Mutating a nanobody against a beta/gamma crystallin domain protein

The surface this nanobody covers is a patch of strands and loops beside a short helical turn, where glycines and prolines lie among hydrophobic, polar and charged side chains. It belongs to a beta/gamma crystallin 'Greek key' domain-containing protein from Comamonadaceae.

The target sequence, possibly one domain of that protein, is: MHIQKINEGVCALHDPSGLHVGNFNWVNGQWKFKAVGYGPAGQVMPGHGPLTDRHNTCFAQLDEVTIRAQFFQD

The binder, a 123-residue nanobody, starts as: QVQLQESGGGLVQPGGSLRLSCAASGFTFSGRAMSWVRQAPGEGREWVSDIINDGELKFYADSVKGRFTIARDNVKNTLYLLMDSLKSDDTAVYYCARLVAWYGPGDRKFKHWGQGTQVTVSS

The predicted pose of the binder on its target:
Amino acid sequence: MHIQKINEGVCALHDPSGLHVGNFNWVNGQWKFKAVGYGPAGQVMPGHGPLTDRHNTCFAQLDEVTIRAQFFQD
Amino acid sequence: QVQLQESGGGLVQPGGSLRLSCAASGFTFSGRAMSWVRQAPGEGREWVSDIINDGELKFYADSVKGRFTIARDNVKNTLYLLMDSLKSDDTAVYYCARLVAWYGPGDRKFKHWGQGTQVTVSS
């Protein structure tokens, strides 16, 4: 699991295999997760993907231990 | 405690219309992506449509695109499927389900299924 800073208000989330599964956006004093999936032709599918059930989850800070426990613990 | 109850199925002529409803309770409906899935006699389950938690994005199987409309009412905790131009191939039990993950075509993970409602299109 890897969190990649894109800019001051956006971080990309990659799963343990390196797959891009969504982004964290800084809005209203919190990081809001936006799930992303990809279609057969590589087209972006907002609100889909492996973390569809986590769409719009908010965090005060991006702590990798907390996010790994909440998003990748099944 | 979680309950999903479909209704609105029935017998309809080809070319007819139906509106299916799915009443949800026991979970935060407005926070969850939802799907319709159908199962024809003697066949496996076939995904029909998805709607994300705020209703902004909707997705359809090619077999129903342009004929079916998914919708949700997050105040009433109800999912809908508006079915127009029905064909005999649409005959199936229709289920609503909570969509928890999507790994590409044919690889959706669902949680909490309804009991289903029968749709029969007379030939």

All structures and outcomes here are a model's predictions, plausible but unverified by experiment. Residues are numbered sequentially along each chain, not by an antibody scheme. Each round makes one mutation in the best binder so far, called the template.

Is the leucine 99 to valine variant better, worse, or the same as the template for binding the target? Worse, by prediction. The binder's Leu99, in CDR3, rests against Thr52 in the target's helical turn. The variant cannot be placed reliably, but valine is shorter and may not reach that threonine. The template keeps leucine.

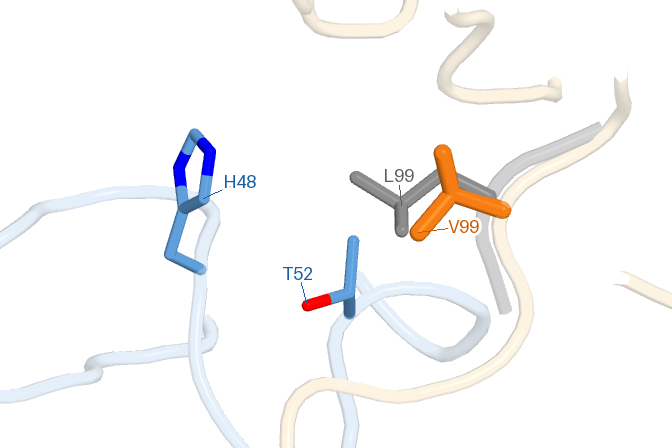
Leucine 99 to valine, overlaid on the template's pose, with the old side chain gray, the new one orange, and target His48 and Thr52 blue. Each close-up shows one of several predicted models, with close polar atoms joined by dashes; the text counts only contacts that most of the models share.

Does alanine 101 to leucine send binding up, down, or leave it flat? Down, the model predicts. Ala101 of CDR3 sets its methyl group against the target's loop residue Pro50. Leucine's contacts are uncertain, though its bulk could crowd such a close approach. Alanine stays.

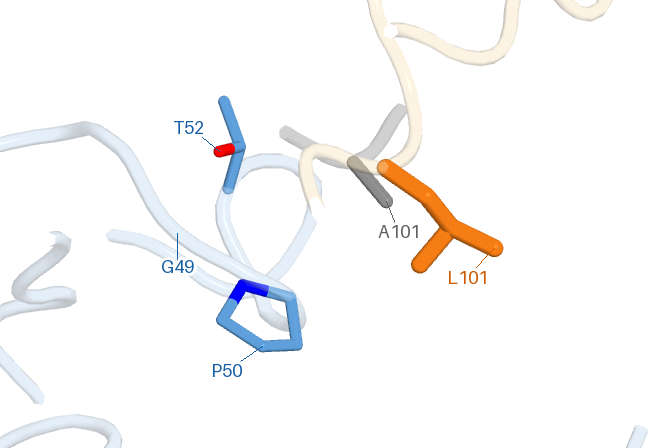
Alanine 101 to leucine, overlaid on the template's pose, with target Gly49, Pro50 and Thr52.

Is phenylalanine 59 to glycine expected to improve, impair, or maintain binding? It is expected to impair it. The ring of Phe59, in CDR2, lies against the target's Met45 and His48. No dependable pose emerges for the variant, but glycine has no side chain to replace that packing. Phenylalanine is retained.

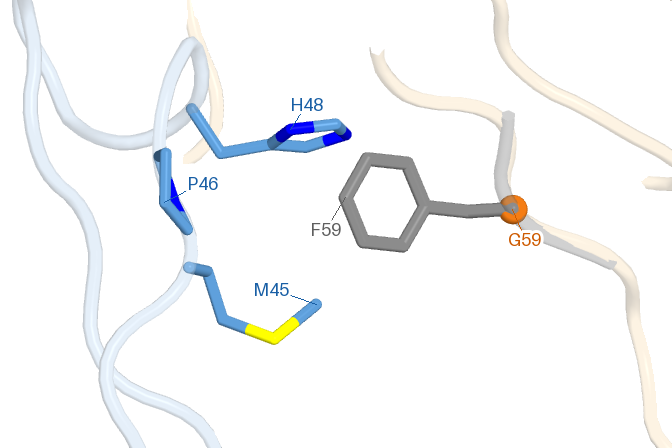
Phenylalanine 59 to glycine, overlaid on the template's pose, with target Met45, Pro46 and His48.

Does arginine 98 to tyrosine improve complementarity at the interface? No, predicted binding worsens. Arg98 of CDR3 forms a salt bridge with Asp53 in the target's helical turn. Where tyrosine would sit is unclear, but a neutral side chain cannot supply that charge pairing, which probably explains the loss. Arginine remains.

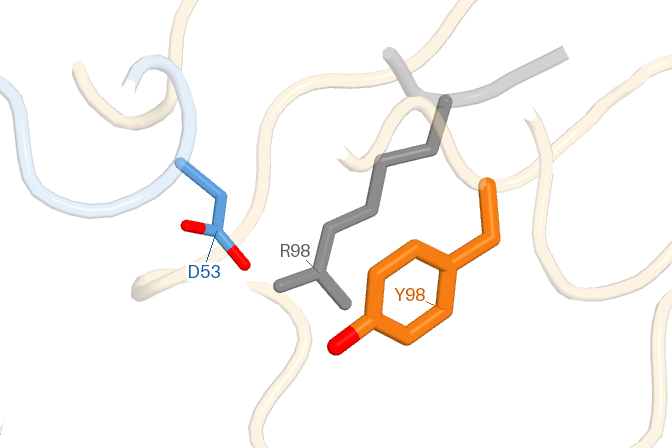
Arginine 98 to tyrosine, with target Asp53.

Compared with the template, is alanine 33 to tyrosine better, worse, or the same? Worse, as modelled. Ala33 of CDR1 only grazes the target's Thr52. The variant's placement is doubtful, and a large ring may simply have too little room here. The mutation is dropped.

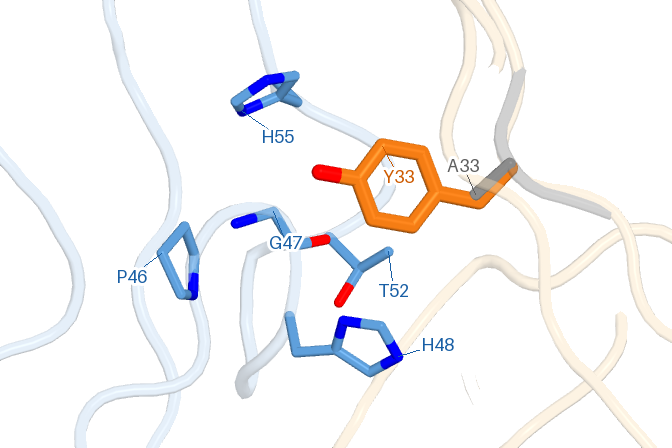
Alanine 33 to tyrosine, overlaid on the template's pose, with target Pro46, Gly47, His48, Thr52 and His55.

Up, down, or flat: how does leucine 57 to isoleucine affect binding? Up, by prediction, and this variant becomes the template. Both side chains at this CDR2 position pack against the target's Pro46. Elsewhere, the binder's Trp102 trades contact with target Gly37 for Gly39. Isoleucine branches nearer the backbone and may fit the proline more snugly, though the contacts do not clearly explain the gain.

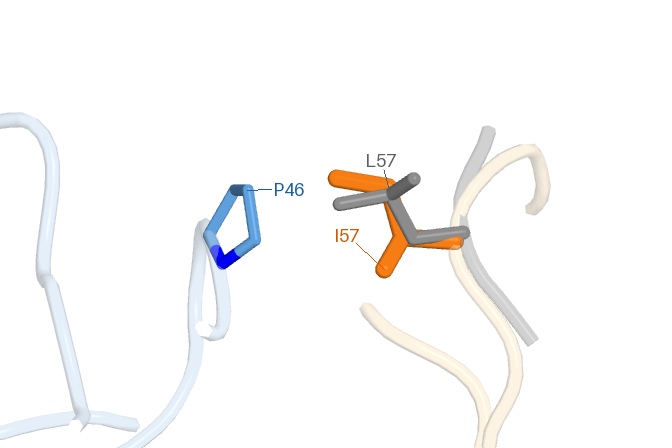
Leucine 57 to isoleucine, with target Pro46.

Would valine 100 to asparagine improve, impair, or maintain binding? It is predicted to impair it severely. Val100 of CDR3 packs against the target's Asp53, and their backbones share a hydrogen bond. The model cannot settle the variant's position. Asparagine has the same backbone groups, so its polar side chain may be upsetting the packing or loop shape that supports the bond. Valine stays.

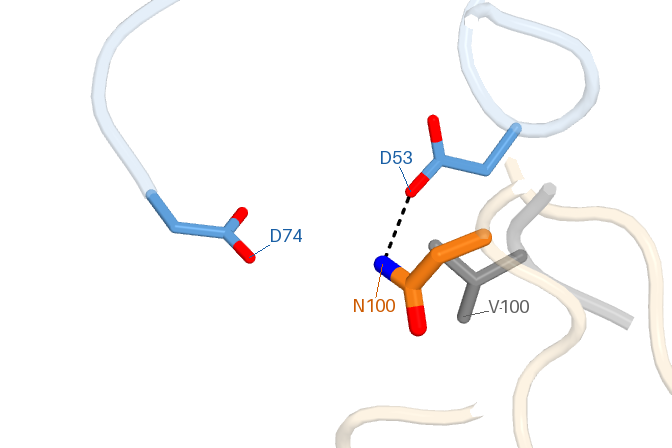
Valine 100 to asparagine, with target Asp53 and Asp74.

Does alanine 101 to serine improve the fit to the target? No, computed binding worsens sharply. Serine adds a hydroxyl where the binder's Ala101 meets target Pro50, and its own contacts are unresolved. Burying a polar group without a partner is costly. Since leucine also loses, this spot seems to suit something both small and nonpolar, and alanine is kept.

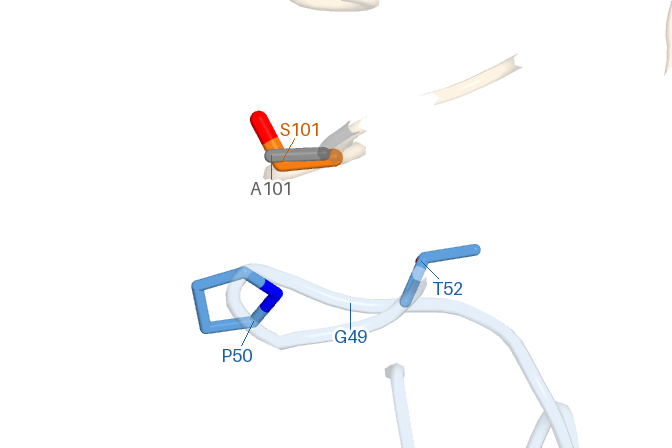
Alanine 101 to serine, with target Gly49, Pro50 and Thr52.

Does the asparagine 53 to tyrosine variant bind better than the template, worse, or the same? Far worse, the model predicts. The binder's Asn53, in CDR2, hydrogen bonds to the target's Asn56 and the backbone of its His55. The variant has no trustworthy pose, but a long aromatic side chain is unlikely to reproduce the bonds of a compact amide. Asparagine remains.

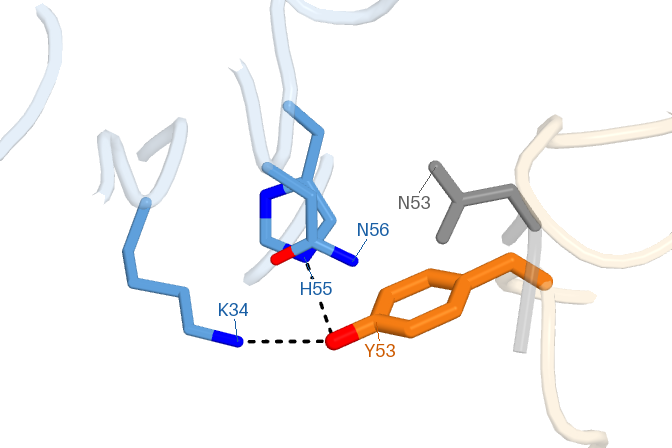
Asparagine 53 to tyrosine, with target Lys34, His55 and Asn56.

With isoleucine 52 to lysine, is binding up, down, or flat? Steeply down, as computed. Ile52 of CDR2 lies against the target's loop residues Gly47 and His55. Lysine's contacts cannot be read with confidence, but its length and positive charge may be hard to accommodate there. The template is unchanged.

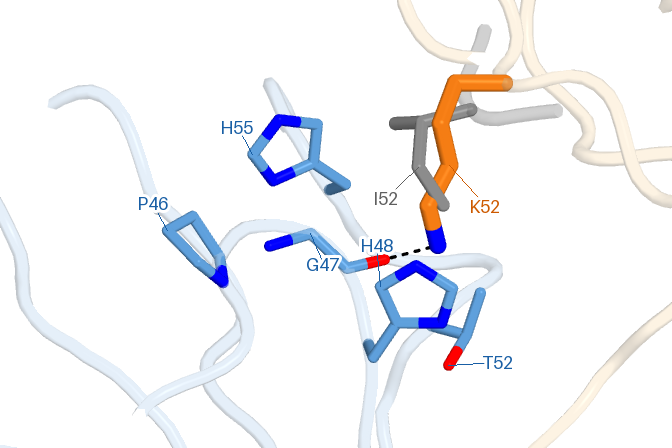
Isoleucine 52 to lysine, with target Pro46, Gly47, His48, Thr52 and His55.

Is aspartate 50 to serine likely to improve, impair, or maintain binding? The prediction is a large impairment. Asp50 of CDR2 hydrogen bonds to the target's His48. How the variant docks is uncertain, but serine is shorter and uncharged, and probably a poor substitute for a carboxylate facing histidine. Aspartate is retained.

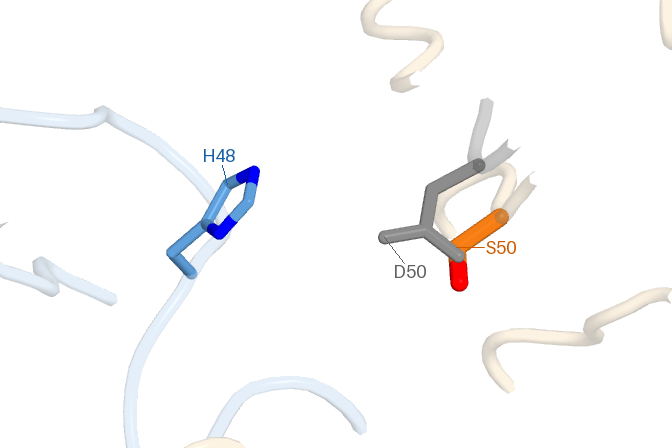
Aspartate 50 to serine, with target His48.

Does phenylalanine 59 to tyrosine improve complementarity with the target? Yes, predicted binding improves. The ring still packs against the target's Met45 and His48, and tyrosine adds a hydrogen bond to the backbone of target Pro46. The binder's Trp102 also regains contact with target Gly37. Adding a polar bond without giving up packing plausibly explains the gain, and Tyr59 joins Ile57 in the template.

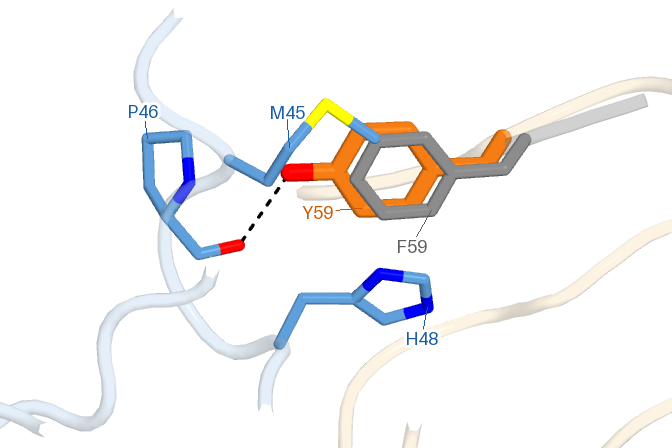
Phenylalanine 59 to tyrosine, with target Met45, Pro46 and His48.

Is tyrosine 59 to asparagine better, worse, or the same for binding? Much worse, by prediction. The mutation removes the ring that covers target Met45 and His48, along with the hydroxyl that reaches the Pro46 backbone, and leaves the pose in doubt. Together with the glycine result, this suggests that the site needs an aromatic ring and that polarity alone is not enough. Tyrosine stays.

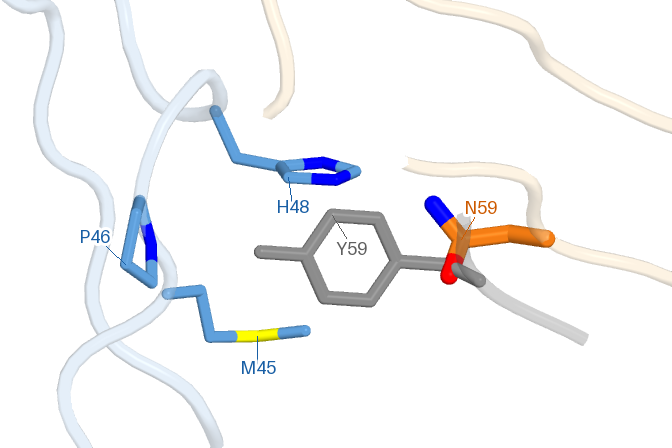
Tyrosine 59 to asparagine, with target Met45, Pro46 and His48.

Up, down, or flat: what does aspartate 54 to glycine do to binding? Roughly flat, as modelled. Asp54 of CDR2 only brushes the target's His55 and Asn56, and glycine keeps a faint contact with Asn56. The side chain seems to contribute little in this template, and the mutation is not carried forward.

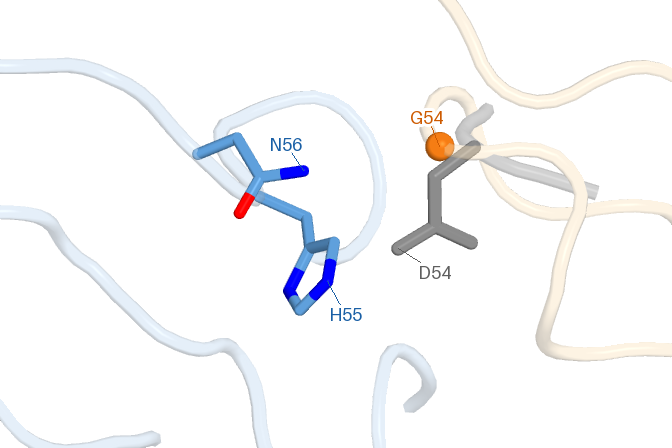
Aspartate 54 to glycine, with target His55 and Asn56.

Would isoleucine 52 to serine improve, impair, or maintain binding? It is predicted to improve it, and serine enters the template. Isoleucine packs against the target's Gly47 and His55, whereas serine merely skims His55, so the contacts do not account for the gain. Given the loss with lysine, a small side chain may let neighboring binder residues settle more comfortably against the target.

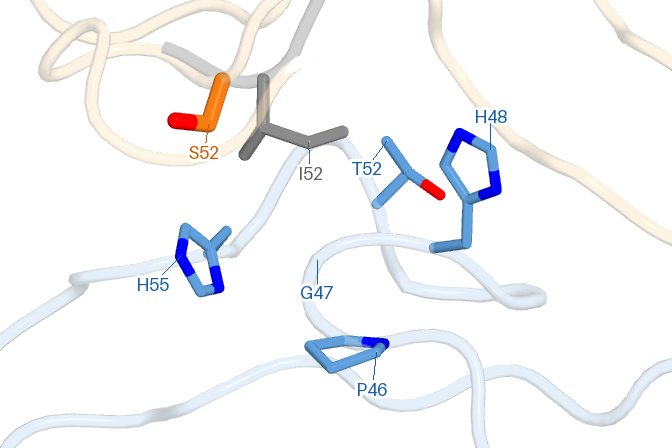
Isoleucine 52 to serine, with target Pro46, Gly47, His48, Thr52 and His55.

Does arginine 108 to valine improve the fit at the interface? No, computed binding is about unchanged. Arg108 of CDR3 has only a glancing contact with target His48, and valine makes no lasting one. The binder's Asp50 gains packing against that histidine, while its Trp102 loses packing against target Gly37, Tyr38 and Gly49. Why these shifts have so little net effect is unclear. The template keeps arginine.

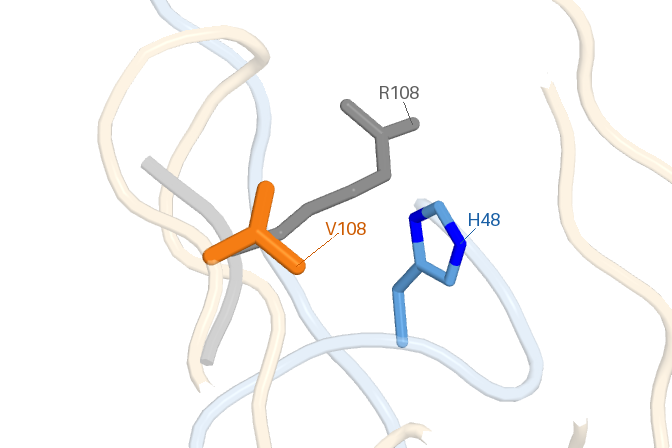
Arginine 108 to valine, with target His48.

The best design overall combines isoleucine 52 to serine, leucine 57 to isoleucine and phenylalanine 59 to tyrosine. It is predicted to bind far better than the starting nanobody, and its interface is modelled with confidence.

Its sequence is: QVQLQESGGGLVQPGGSLRLSCAASGFTFSGRAMSWVRQAPGEGREWVSDISNDGEIKYYADSVKGRFTIARDNVKNTLYLLMDSLKSDDTAVYYCARLVAWYGPGDRKFKHWGQGTQVTVSS

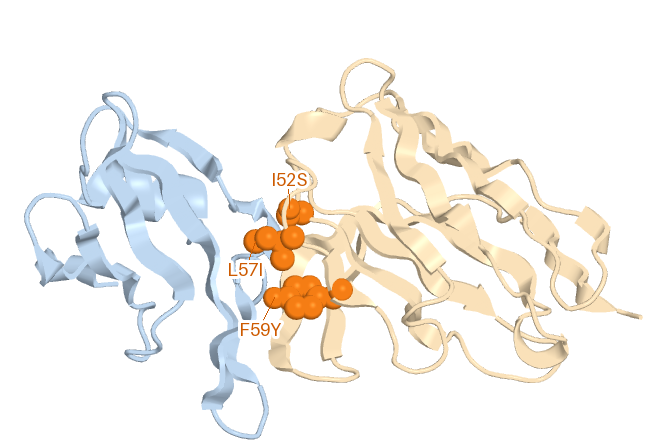
The whole final complex, with the target pale blue, the binder pale orange, and the side chains that differ from the start as orange spheres.

What does this target want from a binder? In CDR3, the predictions favor a positive Arg98 facing target Asp53, nonpolar Leu99 and Val100 against the helical turn, and a small, nonpolar Ala101 against target Pro50. The binder's Trp102 spreads across the target's strands and loop, its Tyr103 and Pro105 meet target prolines, and its Arg32 in CDR1 also pairs with Asp53, although no round tests these positions.

In CDR2, the predictions favor Asp50 and Asn53 for hydrogen bonds, a small serine at 52, isoleucine at 57 against target Pro46, and tyrosine at 59 for both ring packing and a bond to the target's backbone. Binder positions 54 and 108 appear more tolerant, even though Asp54 hydrogen bonds to target Asn56 in the final model. The predictions argue against bulk at binder positions 33, 53 and 101, lysine at 52, polar replacements at 100 and 101, a shorter side chain at 99, and losing the ring at 59 or the charged side chains at 50 and 98.